The target is a TraR/DksA family transcriptional regulator from Streptomyces.

Target sequence: MDDTRGRFAACDRQIPAWTGTVGPGWASLLDKLHRDLLALDPGYRIESFAVKFGGLRITVADRFENGEFDGEFADRATALTDAAETASENTCDECGAPGRIRLRGDGQHVWMQARCEPCRTTVPSSPAPVSTGTDPA

Starting binder: QQFRFYEGYVSEEQILFVRYLYKPFDKSVRRYARRNGIRYSDRELDEFIDREFLRLVSKFPGIRLELV

Backbone model:
Amino acid sequence: MDDTRGRFAACDRQIPAWTGTVGPGWASLLDKLHRDLLALDPGYRIESFAVKFGGLRITVADRFENGEFDGEFADRATALTDAAETASENTCDECGAPGRIRLRGDGQHVWMQARCEPCRTTVPSSPAPVSTGTDPA
Amino acid sequence: QQFRFYEGYVSEEQILFVRYLYKPFDKSVRRYARRNGIRYSDRELDEFIDREFLRLVSKFPGIRLELV
């Protein structure tokens, strides 16, 4: 029984652990990022996963070979996360259609979301679970 | 925590400025830590970046940004 937890812990540090913390419209671009990162390193780990100013900001944990920083891995992982981050800024987080960063307000504060025109004012359809920093939920 | 602006206290230009400043700030801090062998826990680094970014932005008169 306790060993089952170890298998789920490996998934706890990969993209699927965070997919439920963002809108459903980004599920496809996150699935692609996950597959590309797995192809690069099946044991990859996420250091930071967040939404900032309407777009994803994702950092893959560094890898070390024989105690030395693996710069090639870092460069390749960064290229993949940069592509996903750019995609998120152009993809509606609610429905997944092409979109752009839009301003939202509630009369007191202003913030940003990536939304297509039809979802411009739609309230999020999924509750976002509270996340503690970079740790998976 | 999410960044929020106070409505009525910030222009679209200021919002765009702050948005485009964040990513290079975040990347630069992480790059510096990596190159210098500074080891933060993941949570400590994320919290440090956001707090210092808020402090940096607070130095610009007329921009009211907070973490909510």

All structures and effects on binding described here are computed predictions, not laboratory measurements.

## Step 1: Two arginines

Problem: In the binder's first helix, Arg30 forms a salt bridge with target Glu47 and contacts Ser48 and Thr59, while Arg34 pairs with target Asp62 and packs on Phe69. Are R30K and R34S predicted to improve on the starting design?

Solution: No, a step backward. The replacements keep only hydrogen bonds, to target Ser48 and Asp62. Arginine's reach and charge probably suit these acidic partners.

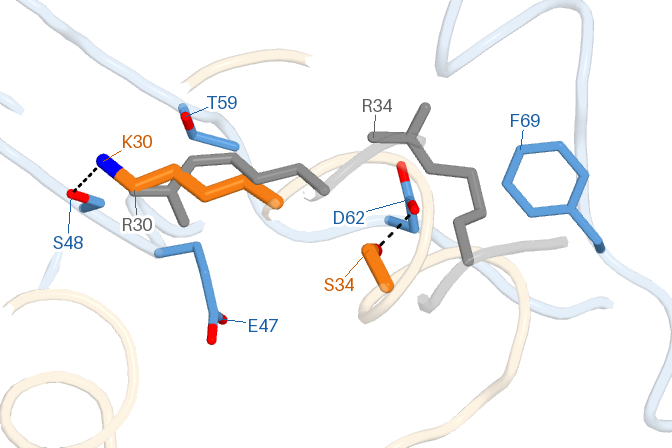
R30K and R34S near target Glu47, Ser48 and Asp62, with old side chains gray, new ones orange and target residues blue. Dashes in these pictures mark polar contacts in a single prediction; the description keeps to bonds found in a majority of the models.

## Step 2: Light contacts

Problem: Binder Gln1 grazes target Lys52, and Leu45 grazes target Glu47. Are Q1H and L45F tolerated without loss of predicted affinity?

Solution: No, predicted affinity is lost. Both positions remain marginal, and the contacts offer no clear explanation.

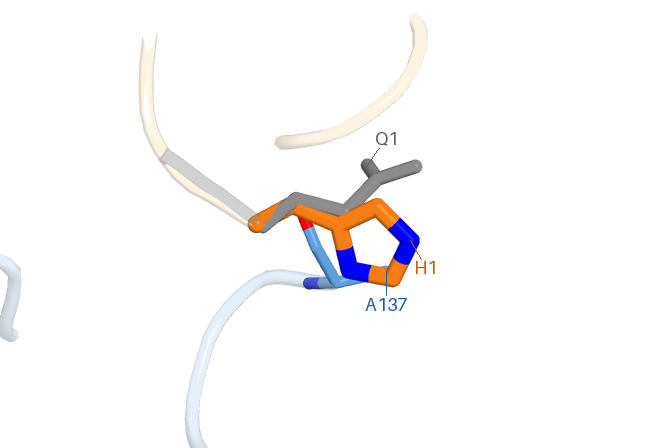
Q1H with target Ala137.

## Step 3: Against aromatic rings

Problem: Arg4, in the binder's first strand, packs on target His109 and Trp111. The binder's Phe53 meets the target's own Phe53. Do R4A and F53L make a better or a worse predicted binder?

Solution: A far worse one, which the model cannot place reliably. Either smaller side chain could deprive the target's rings of packing.

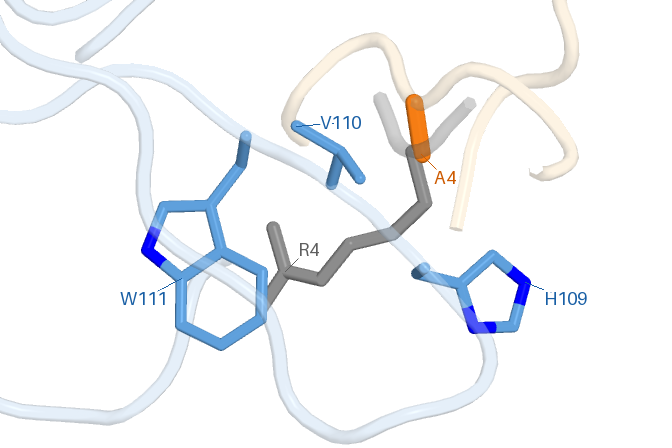
R4A near target His109, Val110 and Trp111.

## Step 4: Helix and loop

Problem: Binder Arg19 pairs with target Glu89, hydrogen-bonds to the backbone of target Phe53, and packs on that residue, Ile101 and Met112. Binder Arg39 brushes target Phe64. What is the predicted consequence of R19Y with R39K?

Solution: A steep decline. Tyr19 hydrogen-bonds to target Glu89 but loses the salt bridge and the backbone bond, which likely matters more than Lys39 losing a faint contact.

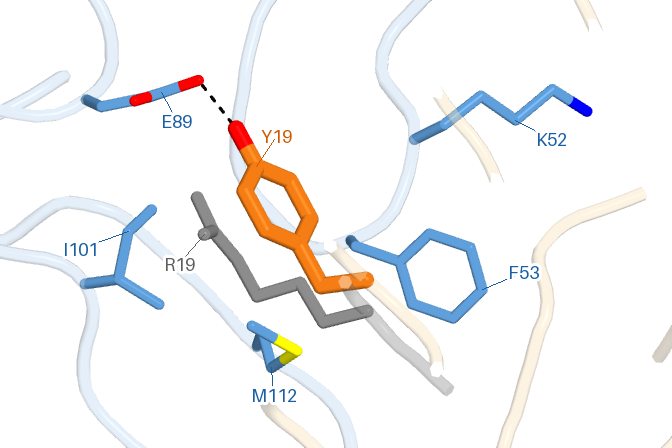
R19Y among target Phe53, Glu89, Ile101 and Met112.

## Step 5: Strand and second helix

Problem: Binder Phe5 packs on target Phe53 and Met112 and pairs its backbone with Val110. Binder Asp46 hydrogen-bonds to target Ser48. Are F5R and D46L a predicted improvement?

Solution: No, a large step backward, with no dependable binding arrangement. A charge on a hydrophobic patch is a plausible cause, though leucine also cannot replace aspartate's hydrogen bond.

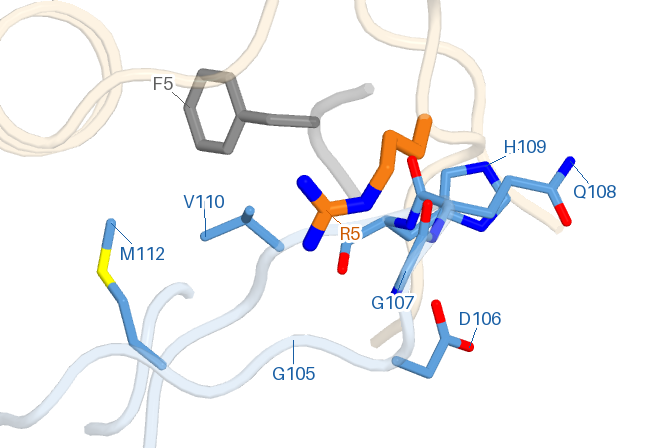
F5R, laid onto the earlier design's pose, near target Val110 and Met112.

## Step 6: The strand's end

Problem: Binder Tyr6 skims target Gln108 and His109. Binder Glu7 lies along target Gly107 to Val110, bonding to the backbone but sitting near the like-charged Asp106. Do Y6L and E7P preserve predicted affinity?

Solution: Yes, it is about unchanged, and the starting design stays. Leu6 remains peripheral, and Pro7 packs only on target Gln108. Relief from repulsion may offset the lost hydrogen bonds.

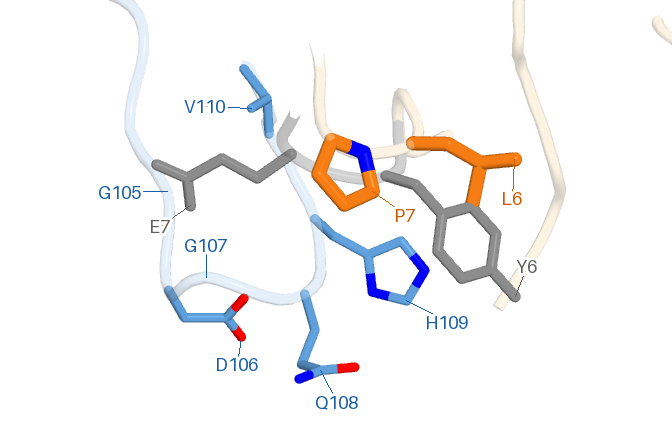
E7P and Y6L beside target Gly107, Gln108 and His109.

## Step 7: Loop and second strand

Problem: Binder Glu7 follows the target loop around Gln108, and binder Leu65 packs on target Phe53. Do E7N and L65K make the predicted binding better or worse?

Solution: Far worse, leaving the binder's placement uncertain. Since position 7 accepted proline, suspicion falls on lysine's charge beside the target's ring.

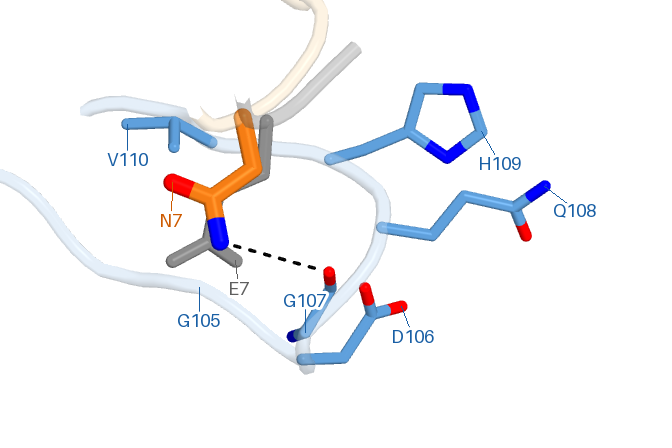
E7N near target Asp106, Gly107 and Gln108.

## Step 8: Glutamine and isoleucine

Problem: Binder Gln2 hydrogen-bonds to the backbone of target Val51, and binder Ile15 packs on target Leu103 and Met112. What do Q2E and I15A do to predicted binding?

Solution: They improve it, and both enter the working design. Glu2 has no steady contact and Ala15 touches only lightly, but binder Val10 and Glu12 now pack on target Val110 and Leu103, respectively. The smaller alanine may let its neighbours settle closer, although neither mutation is tested alone.

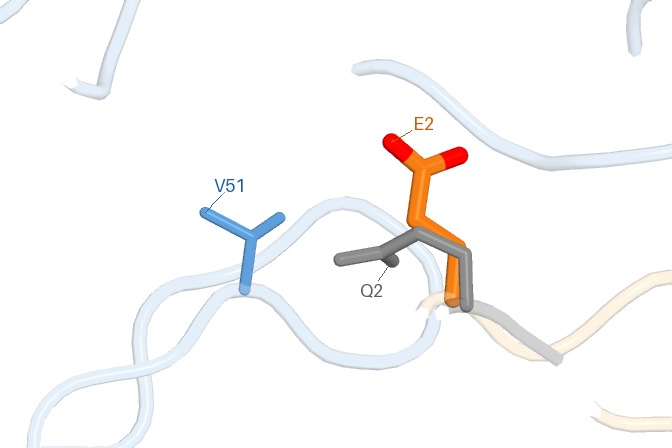
Q2E beside target Val51.

## Step 9: Phenylalanine and glutamate

Problem: Binder Phe5 packs on target Phe53, and binder Glu12 on target Leu103. Are F5V and E12M predicted to improve on the working design?

Solution: No, they are a major setback. Met12 keeps its contact, and Val5 keeps the backbone pairing with target Val110 but no longer reaches Phe53. Position 5 appears to need size as well as hydrophobicity.

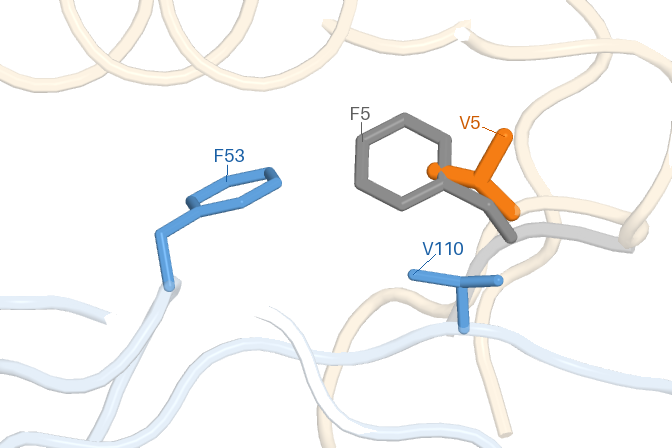
F5V with target Phe53 and Val110.

## Step 10: Near the amino terminus

Problem: Binder Gln1 now makes a backbone hydrogen bond with target Val130, while binder Phe5 contacts target Phe53 and Val110. Are Q1S and F5R tolerated in the prediction?

Solution: No, predicted affinity falls sharply and no convincing complex emerges. F5R has now fared badly with different partners, pointing to the loss of the ring.

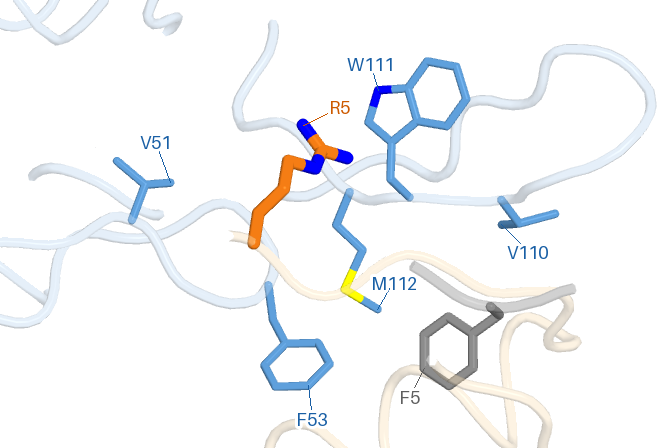
F5R, overlaid on the earlier design's pose, near target Phe53, Val110 and Met112.

## Step 11: Two charges

Problem: Binder Arg4 rests on target His109 and Trp111, and binder Asp50 forms a salt bridge with target Lys52. Do R4L and D50T give a better or a worse predicted binder?

Solution: A much worse one. Leu4 retains the packing, but Thr50 loses steady contact, and binder Arg30 parts from target Glu47. Lost charge pairing may be responsible, though arginine could also suit the aromatic rings better than leucine.

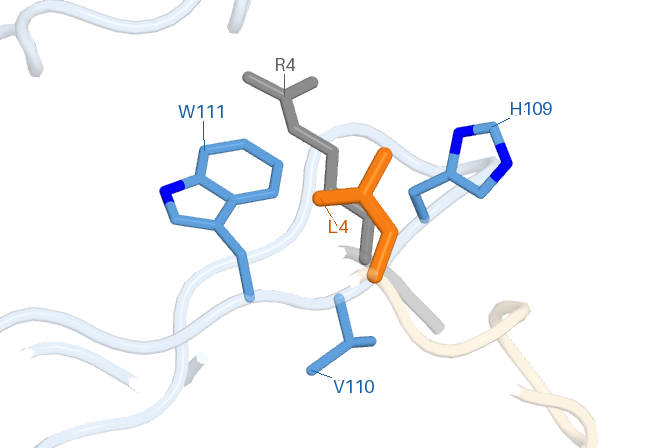
R4L against target His109 and Trp111.

## Step 12: Along the first helix

Problem: Binder Glu12 touches target Leu103, while binder Arg19 links target Glu89 and the Phe53 backbone. What is the predicted effect of E12D with R19Y?

Solution: A large decline. Asp12 keeps its contact, whereas Tyr19 again gives up the salt bridge and backbone bond. The repeat suggests that arginine's charged tip matters here.

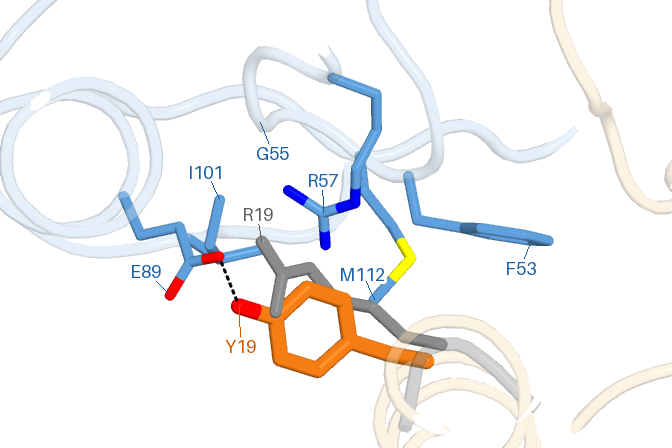
R19Y near target Phe53, Glu89 and Ile101.

## Step 13: One in each helix

Problem: Binder Leu16 hardly reaches target Met112. Binder Asp42 packs on target Thr134 and on Glu47, whose charge it shares. Are L16F and D42P a predicted improvement?

Solution: Yes, and both join the working design. Phe16 packs on target Ile101 and Met112, while Pro42 stays against target Glu47 without a charge. Fuller hydrophobic packing and relieved repulsion could each contribute.

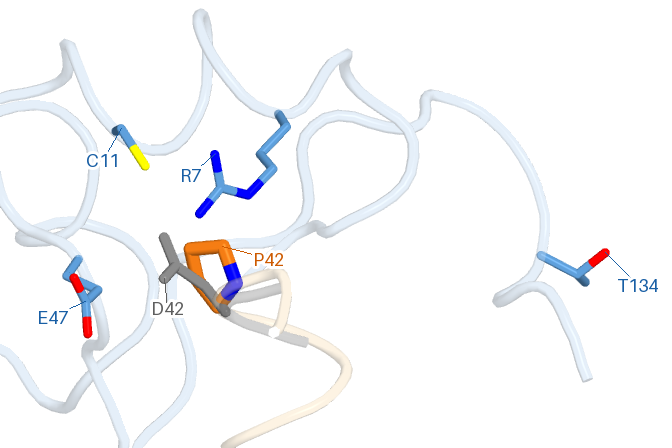
D42P with target Arg7, Cys11, Glu47 and Thr134.

## Step 14: The interface's edge

Problem: Binder Gln1 brushes target Lys52, and binder Glu12 lies against target Leu103. Do Q1N and E12Y maintain predicted affinity?

Solution: Yes, it stays comparable, so the working design is unchanged. Asn1 remains marginal and Tyr12 packs on the same leucine. These positions seem permissive, supporting the idea that F5V and R19Y drove the declines in steps 9 and 12.

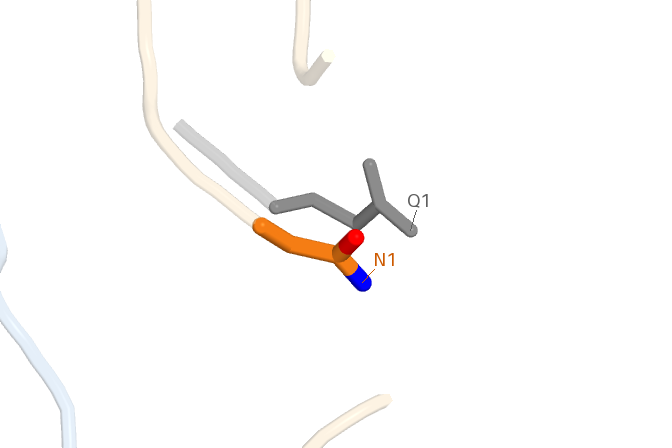
Q1N, with no target residue close enough to be drawn.

## Step 15: Phenylalanine and leucine

Problem: Binder Phe3 packs on target Lys52 and Phe53, and binder Leu45 grazes target Glu47. Do F3W and L45D strengthen or weaken predicted binding?

Solution: They weaken it greatly. Trp3 keeps the same partners, Asp45 has no steady contact, and binder Lys23 shifts from target Asp82 to Glu89. The larger ring may displace the binder, or aspartate may unsettle its second helix.

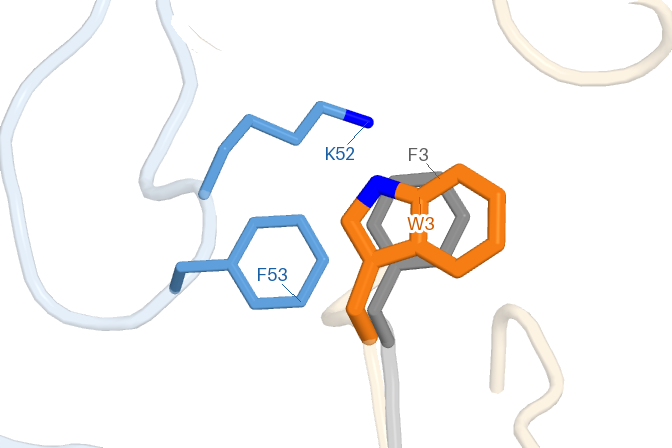
F3W against target Lys52 and Phe53.

## Step 16: Alanine and tyrosine

Problem: Binder Ala15 now packs on target Leu103 and Met112, and binder Tyr22 on target Lys52, Phe53 and Arg57. What follows for predicted binding from A15Y with Y22W?

Solution: A decline. Trp22 keeps its partners, but Tyr15 trades target Met112 for Val110, which binder Val10 no longer touches. Crowding at position 15 would fit step 8, although tryptophan may share the blame.

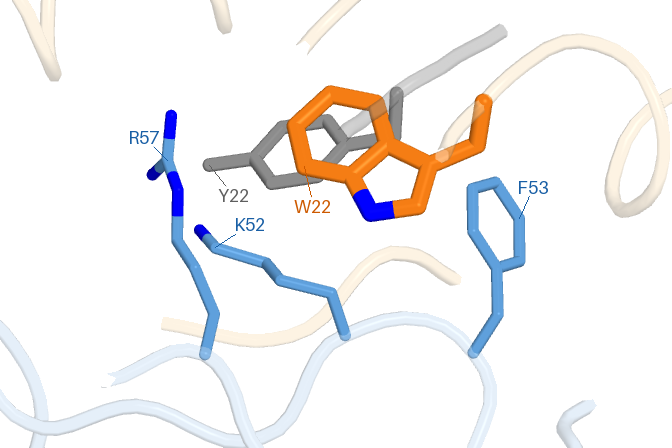
Y22W beside target Lys52, Phe53 and Arg57.

## What the target wants

The best design comes from step 13. It carries Q2E, I15A, L16F and D42P, and is predicted to bind far better than the starting design, with a confidently modelled interface.

Final binder: QEFRFYEGYVSEEQAFFVRYLYKPFDKSVRRYARRNGIRYSPRELDEFIDREFLRLVSKFPGIRLELV

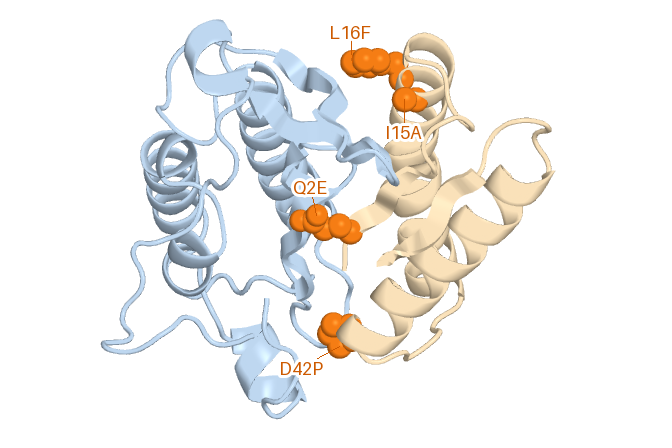
The final complex, with the target pale blue, the binder pale orange and the side chains that differ from the start as orange spheres.

The predictions favor a hydrophobic cluster around target Phe53, built from binder Phe3, Phe5, Val18, Tyr22, Phe53 and Leu65, with the first strand pairing against target Val110 and Arg4 lying on target His109 and Trp111. Over target Ile101, Leu103 and Met112, they favor a small residue at binder position 15 beside an aromatic one at 16.

Around this cluster, they favor complementary charges: binder Arg19 with target Glu89, Lys23 and Lys27 with target Asp82, Arg30 with target Glu47, Arg34 with target Asp62, and Asp50 with target Lys52. An uncharged residue appears to suit binder position 42, while positions 1, 6, 7 and 12 accept some substitutions.

Because the mutations come in pairs, individual effects remain inferences. The predictions argue most consistently against replacing binder Phe5 or Arg19, and more tentatively against added bulk at binder positions 3, 15 and 22, changes to Arg4 or Leu45, and a charge at position 65.